# Antibody Fv variants against an aphid N-terminal glutamine amidohydrolase

Target, protein N-terminal glutamine amidohydrolase from Aphidomorpha: MSSESEQSSSLVIPQKSDCMYTACFCEENIWQLAKLILDLNKSTPNMKCYVIFVSNYNKCVHLWNQNSSHNEGLVFWDYHVFLIVQHLDNTLVFDMDTRLPFPVPFAQYAKEAIREEFKESHSKRYFKVVDADVFVAQFSSDRNHMIEEGGWMSPPPPYPPILNEDKVHNLDNFISMDPSNEFGPVLNLEEFKARFS

Starting Fv, numbered sequentially along each chain: VH: QVQLVQSGAEVKKPGASVKVSCKAFGQTSDVFNTHWVRQAPGQGLEWVGWISFYNGQTRYAQKFQGRVTMTRDTSISTAYMELSRLRSDDTAVYYCARREWYTVEIKDSWGQGTMVTVSS VL: DIQMTQSPSSVSASVGDRVTIACQASQYISNELNWYQQRPGKAPQLLIYAASSLQSGVPSRFSGSGSGTDFTLTINSLQPEDFATYYCQQTFNNPYTFGGGTKLEIK

This is the structural model for those sequences.
Amino acid sequence: MSSESEQSSSLVIPQKSDCMYTACFCEENIWQLAKLILDLNKSTPNMKCYVIFVSNYNKCVHLWNQNSSHNEGLVFWDYHVFLIVQHLDNTLVFDMDTRLPFPVPFAQYAKEAIREEFKESHSKRYFKVVDADVFVAQFSSDRNHMIEEGGWMSPPPPYPPILNEDKVHNLDNFISMDPSNEFGPVLNLEEFKARFS
Amino acid sequence: QVQLVQSGAEVKKPGASVKVSCKAFGQTSDVFNTHWVRQAPGQGLEWVGWISFYNGQTRYAQKFQGRVTMTRDTSISTAYMELSRLRSDDTAVYYCARREWYTVEIKDSWGQGTMVTVSS
Amino acid sequence: DIQMTQSPSSVSASVGDRVTIACQASQYISNELNWYQQRPGKAPQLLIYAASSLQSGVPSRFSGSGSGTDFTLTINSLQPEDFATYYCQQTFNNPYTFGGGTKLEIK
Repeated sequence: MSSESEQSSSLVIPQKSDCMYTACFCEENIWQLAKLILDLNKSTPNMKCYVIFVSNYNKCVHLWNQNSSHNEGLVFWDYHVFLIVQHLDNTLVFDMDTRLPFPVPFAQYAKEAIREEFKESHSKRYFKVVDADVFVAQFSSDRNHMIEEGGWMSPPPPYPPILNEDKVHNLDNFISMDPSNEFGPVLNLEEFKARFS
Repeated sequence: QVQLVQSGAEVKKPGASVKVSCKAFGQTSDVFNTHWVRQAPGQGLEWVGWISFYNGQTRYAQKFQGRVTMTRDTSISTAYMELSRLRSDDTAVYYCARREWYTVEIKDSWGQGTMVTVSS
Repeated sequence: DIQMTQSPSSVSASVGDRVTIACQASQYISNELNWYQQRPGKAPQLLIYAASSLQSGVPSRFSGSGSGTDFTLTINSLQPEDFATYYCQQTFNNPYTFGGGTKLEIK
């Protein structure tokens, strides 16, 4: 079809229905997606891929146009994870739980899913920007945070827990919005929009 | 130009198993999922599941969970679907399909179908 | 499972006519809907993905529209080669169910 150079410069994007998905395991869904996109696009020049954790210290962040609600899709997450891919002049968001397209342009996602902050200061949302390579290589989960009273809060993924060599469960380090910047910078909404607009 | 060629028709008794193959020929990227879709005679289409050529992960329709196993052999660009404990309502044509997503185009490829007849 | 209801189940039309096929989901599926054409004795072929995006090589007389639960495939200026059965498929949730099909017969 295309020449090797043209084909290697094309961005390969899987359809959502071709991705692993497990409800309530958004960080693992995005881990699988990030690994897939990075592997499929190893030869794609100028592609940048970021995993975004959105949370706050109250563990209560709002997003609209999520699949789990009919009220404009408004959901309150303790944290949520999505992927941003930048290639050429395009910034695309991959959110496995959005009603918006997969992928969706960042401008549309910011306007329709993120929107503005509520007035209360405790509701402000923070966005940790993690290089996808770092997330894929460093993330480990034993999934114990999803176990209560001797049972699963939600059925776990059908694949073994993601365990990187020499790492123990570190999901909380990615979720934390402490400005220590362990895995990447933590941005408020204005900074986040400016970074990807 | 990916061509998907499937194994030949099968006749099975209830309770048996069948394994259908789907081999890719031509210029291919062996990282995309192979979907399996079946069609009973005179009926519509039914999605069975997919297998990833990249890492062997699978996703099955719940109806088939426990009876279907999908595998792949990347060295010969071949995907397999095995359906066990066959019953008469499993009689159908089984198609494999691959959809390859590129920013400049989408490639949609289907095998020719494999008739599986389950007769008592 | 998400039920996909197609209507009509069959339609007869003349060359040059405009044909509209409806597909309704039993629950919200965003724009995650594909349309397929299946000619007699052949495997299905993708026509439209993401409700309205035309597959490469598909003639512009085909179009798709809709979001949420109600979707439409339209064929403007029907041609003899359009004789086939058409299926919608939702790709929102496992299992990725198909509609019952619409058989298009050319008078």

All structures and changes in binding described here were computed, not measured.

Trial 1. The edit was N to K at heavy-chain position 33, where the asparagine lay against target D18 and hydrogen-bonded to its backbone. Predicted binding was greatly reduced, and the starting Fv remained the working design. The variant could not be placed reliably on the target. Although lysine complements aspartate in charge, it was probably too long to reproduce this close polar contact.

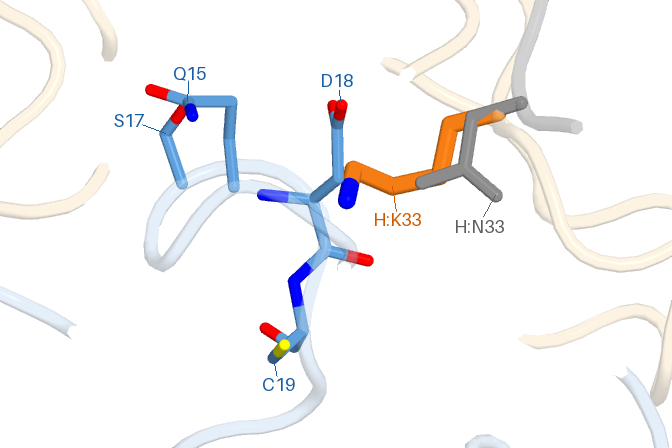
N to K at heavy-chain position 33, overlaid on the earlier pose, with the old side chain gray, the new one orange, and target Q15, S17, D18 and C19 blue. Dashes in these pictures mark polar contacts in a single prediction; only those that persist from model to model count as bonds in the text.

Trial 2. Two heavy-chain edits came together in CDR-H3: W to F at position 101 and E to V at position 105. W101 had rested against target Q15, while E105 had no steady partner. The calculation strongly disfavored the pair, which was dropped. No dependable model of the complex emerged. Losing the broad indole ring may have mattered, but the trial did not separate the edits.

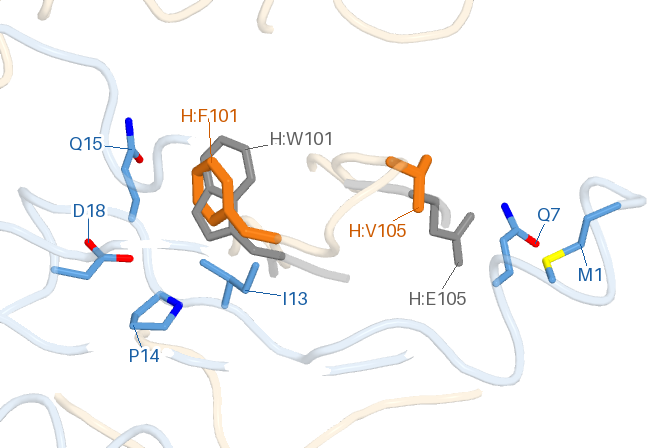
W to F at heavy-chain position 101 and E to V at position 105, with target I13, P14, Q15 and D18.

Trial 3. The heavy chain received N to D at position 33 and V to T at position 104. N33 had held the backbone of target D18, and V104 only grazed target S10. The edits were expected to hurt badly and were not kept. The binding geometry was left uncertain. Aspartate matches asparagine in size, but it lacks the amide hydrogen-bond donor and would plausibly repel D18.

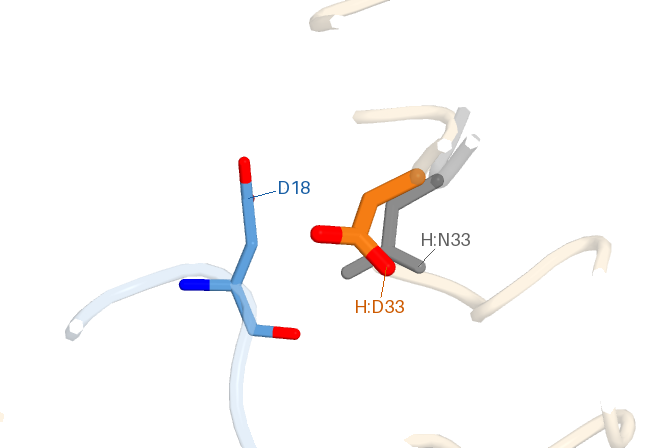
N to D at heavy-chain position 33, overlaid on the earlier pose beside target D18.

Trial 4. This trial combined Q to L at heavy-chain position 57 with E to V at heavy-chain position 105. Q57 had touched target M20 and hydrogen-bonded to target Q32; E105 made no lasting contact. Predicted binding was essentially unchanged, so the working design stood. Leucine kept the M20 contact without the hydrogen bond, suggesting that the bond was dispensable, and V105 found no steady partner.

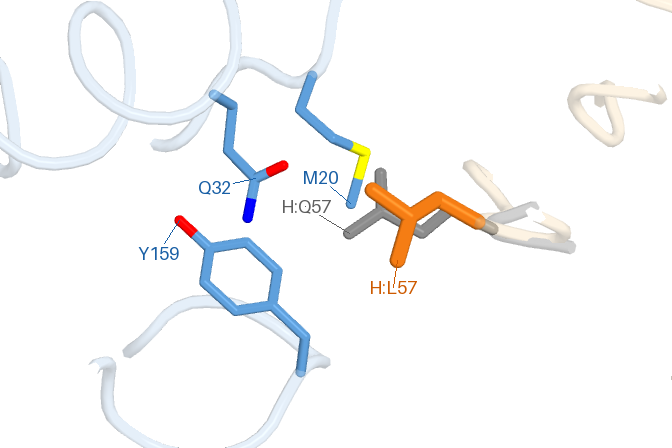
Q to L at heavy-chain position 57, with target M20, Q32 and Y159.

Trial 5. The single edit was F to D at light-chain position 92, in CDR-L3, where the ring had leaned on target N67. It was predicted to improve binding and entered the working design. D92 formed a salt bridge with target K16, while light-chain E32 gave up its own bridge and simply lay against that lysine. Heavy-chain N33 gained a further hydrogen bond to target D18, and light-chain Y96 lost its bond to the target S17 backbone. Position 92 may offer an acid a better approach to K16 than position 32 does.

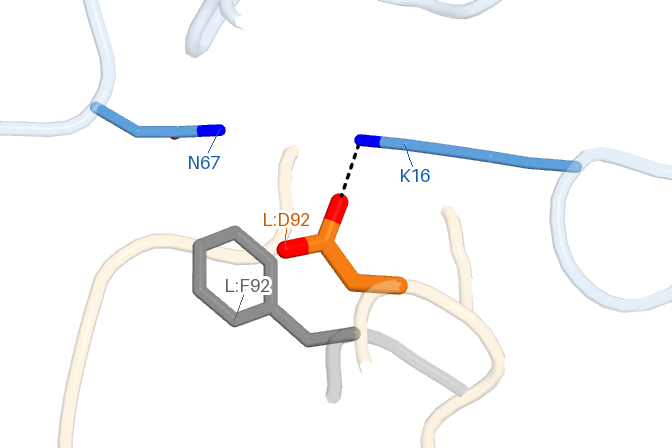
F to D at light-chain position 92, with target K16 and N67.

Trial 6. Next came N to I at heavy-chain position 33, whose amide now bonded to both the backbone and side chain of target D18. The predicted effect was strongly negative, and the edit was discarded. No trustworthy bound arrangement was found. Isoleucine's branched hydrocarbon side chain cannot form hydrogen bonds, so it probably left D18 short of a polar partner.

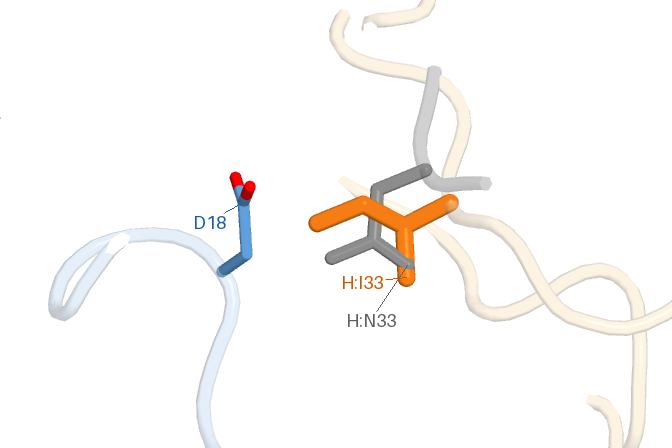
N to I at heavy-chain position 33, beside target D18.

Trial 7. Two aromatic residues changed: Y to W at heavy-chain position 54 and Y to F at light-chain position 28. Y54 had touched and hydrogen-bonded to target D39, and Y28 lay along target R99. The calculation showed no clear preference, and neither edit was retained. W54 contacted target D39 and L40 without the hydrogen bond, F28 stayed on R99, and heavy-chain W101 lost touch with target Q15. Ring packing seemed to matter more than either hydroxyl.

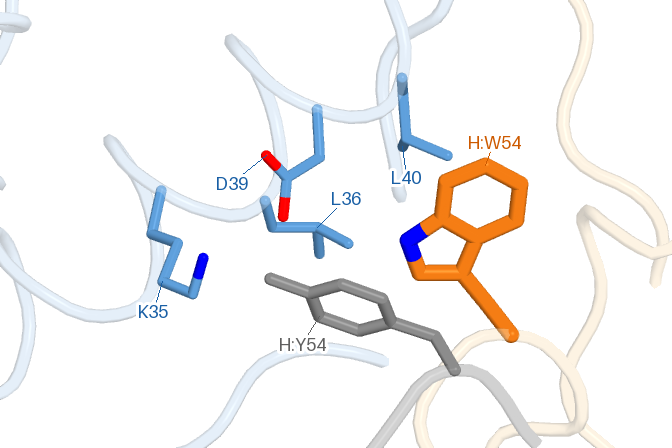
Y to W at heavy-chain position 54, with target K35, L36, D39 and L40.

Trial 8. The edits were N to R at heavy-chain position 33, the partner of target D18, and E to Q at light-chain position 32, which rested on target K16. They were predicted to impair binding severely and were set aside. There was no reliable complex to inspect. Arginine may have crowded the space beside D18, though removing an acid near K16 could also have contributed.

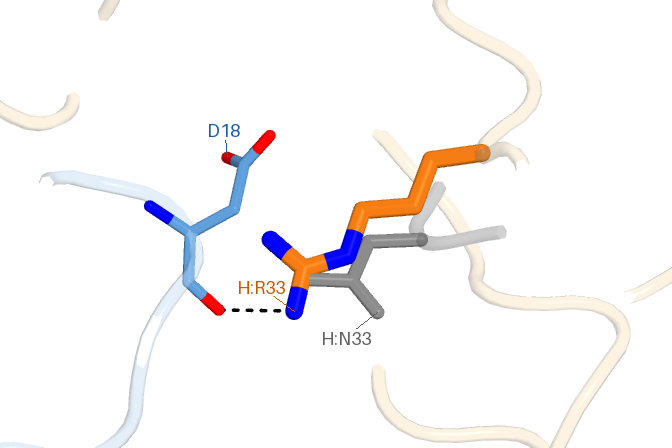
N to R at heavy-chain position 33, beside target D18.

Trial 9. N to Q at heavy-chain position 33 was paired with D to P at light-chain position 92. The old residues had supplied hydrogen bonds to target D18 and the salt bridge to target K16, respectively. Predicted binding fell sharply, leaving the working design as it was. The variant's placement was uncertain. Glutamine's extra methylene may have misplaced the amide, while proline removed a charge and could have distorted CDR-L3.

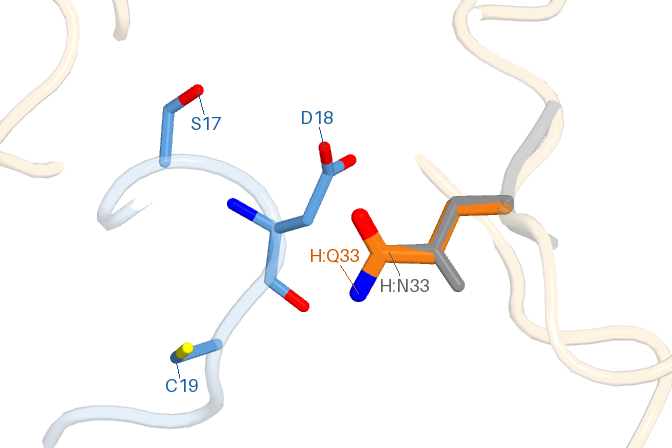
N to Q at heavy-chain position 33, overlaid on the earlier pose with target S17, D18 and C19.

Trial 10. This trial made V to K at heavy-chain position 31, which touched target L40, and N to S at light-chain position 93, which had no consistent contact. The calculation favored the pair, and both were carried forward. K31 still met L40, presumably through its aliphatic stem, and S93 remained unengaged. Heavy-chain Y54 gained contact with target L40, and heavy-chain W101 traded target Q15 for L36. Light-chain Y96 recovered its bond to the target S17 backbone as light-chain T91 lost contact with that serine. Closer packing on the helix bearing L36 and L40 may explain the gain, which could not be assigned to either edit.

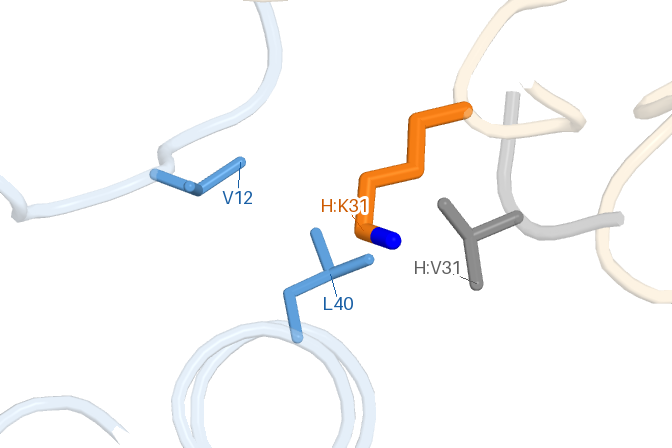
V to K at heavy-chain position 31, with target V12 and L40.

Trial 11. D to E at heavy-chain position 108 accompanied Y to N at light-chain position 96. D108 had no stable contact, whereas Y96 lay against target S17 and bonded to its backbone. The predicted effect was positive, and both edits joined the working design. N96 hydrogen-bonded to S17, as did the backbone of light-chain T91, while light-chain N94 bonded to the S17 backbone. E108 gained no steady partner. The smaller residue at 96 may have let CDR-L3 settle around the serine, although a contribution from E108 was not excluded.

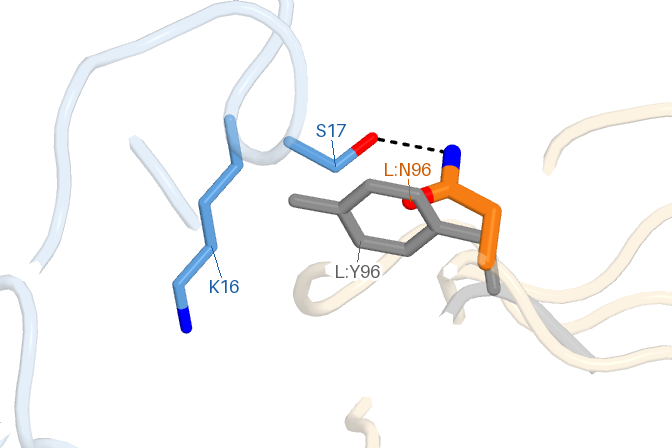
Y to N at light-chain position 96, with target K16 and S17.

Trial 12. The edits were N to H at heavy-chain position 33 and D to K at light-chain position 92, replacing a hydrogen-bond partner of target D18 and the salt-bridge partner of target K16. This combination was heavily disfavored by the calculation and was not adopted. It gave no convincing bound structure. K92 would be expected to repel K16, and histidine's ring may have fitted poorly beside D18.

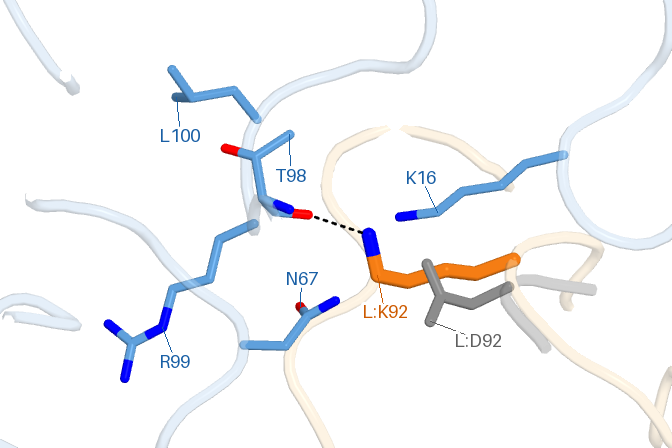
D to K at light-chain position 92, with target K16, N67, T98, R99 and L100.

Trial 13. N to K at heavy-chain position 33 was combined with Y to R at light-chain position 28. N33 had bonded to target D18, and Y28 rested on target R99. The pair was expected to hurt binding greatly, and neither edit was kept. The contacts could not be modelled with confidence. Lysine at 33 may have been enough, as in trial 1, though arginine facing R99 could have added repulsion.

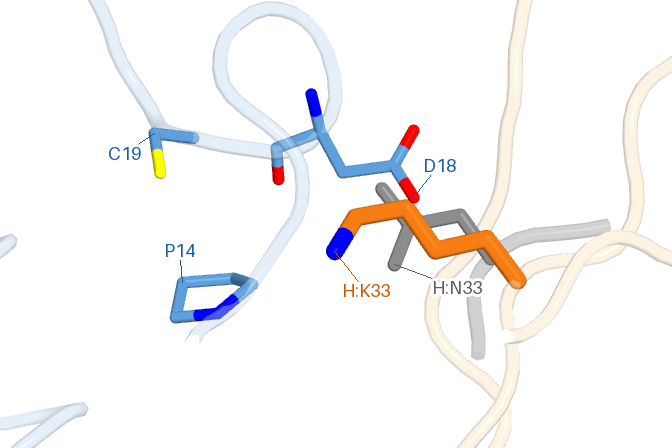
N to K at heavy-chain position 33, overlaid on the earlier pose with target P14, D18 and C19.

Trial 14. W to F at heavy-chain position 101 came with S to T at light-chain position 30. W101 by then touched target P14, D18 and L40 and hydrogen-bonded to D18; S30 only brushed target R99, L100 and P101. Predicted binding stayed about level, and the working design was retained. F101 contacted target V12, P14 and L40, and T30 settled against target R99. The heavy chain's own R99 gained a salt bridge to target D18 and a hydrogen bond to S17, and the heavy-chain E100 backbone bonded to target Q15. Meanwhile, heavy-chain W50 lost target M20, and heavy-chain Y54 lost its bond to target D39. These gains and losses may have cancelled. The contacts did not explain why F101 fared so differently in trial 2.

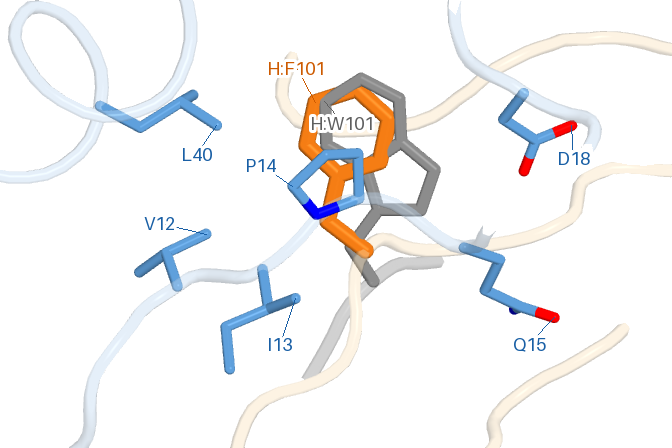
W to F at heavy-chain position 101, with target V12, P14, Q15, D18 and L40.

The best design overall was the one from trial 11: VH: QVQLVQSGAEVKKPGASVKVSCKAFGQTSDKFNTHWVRQAPGQGLEWVGWISFYNGQTRYAQKFQGRVTMTRDTSISTAYMELSRLRSDDTAVYYCARREWYTVEIKESWGQGTMVTVSS VL: DIQMTQSPSSVSASVGDRVTIACQASQYISNELNWYQQRPGKAPQLLIYAASSLQSGVPSRFSGSGSGTDFTLTINSLQPEDFATYYCQQTDSNPNTFGGGTKLEIK

It carried heavy-chain K31 and E108 and light-chain D92, S93 and N96. Its predicted binding was far better than that of the starting Fv, and its interface was modelled with confidence.

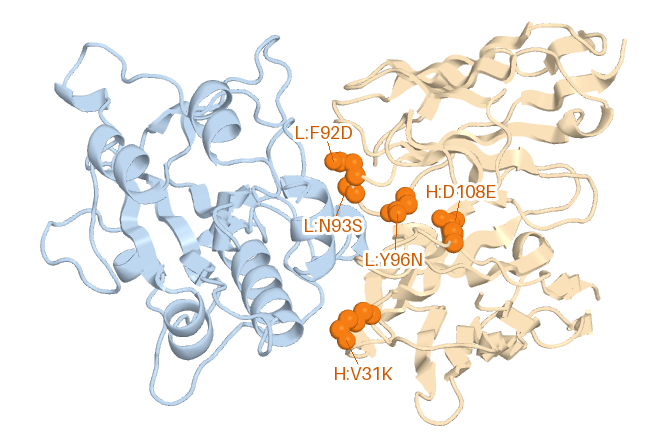
The final complex, with the target pale blue, the Fv pale orange, and side chains that differ from the start as orange spheres.

The predictions favored short polar side chains around the target loop-and-helix segment bearing K16, S17 and D18. On the light chain, that meant an acid at 92 for K16, and asparagines at 94 and 96 with the T91 backbone for S17. On the heavy chain, N33 and H35 supplied hydrogen bonds to D18. Aromatic packing surrounded this core: heavy-chain W50 on target D18 to M20, heavy-chain Y54 and W101 near target L40, heavy-chain Y102 on target L11 and V12, and light-chain Y28 on target R99. Other rings were tolerated at heavy-chain 54 and light-chain 28, but at heavy-chain 101 this depended on context. The clearest thing to avoid was replacing heavy-chain N33, since every variant that did so, alone or with another edit, was strongly disfavored. Proline or lysine at light-chain 92 also looked unsuitable, though each was tried only alongside an N33 edit.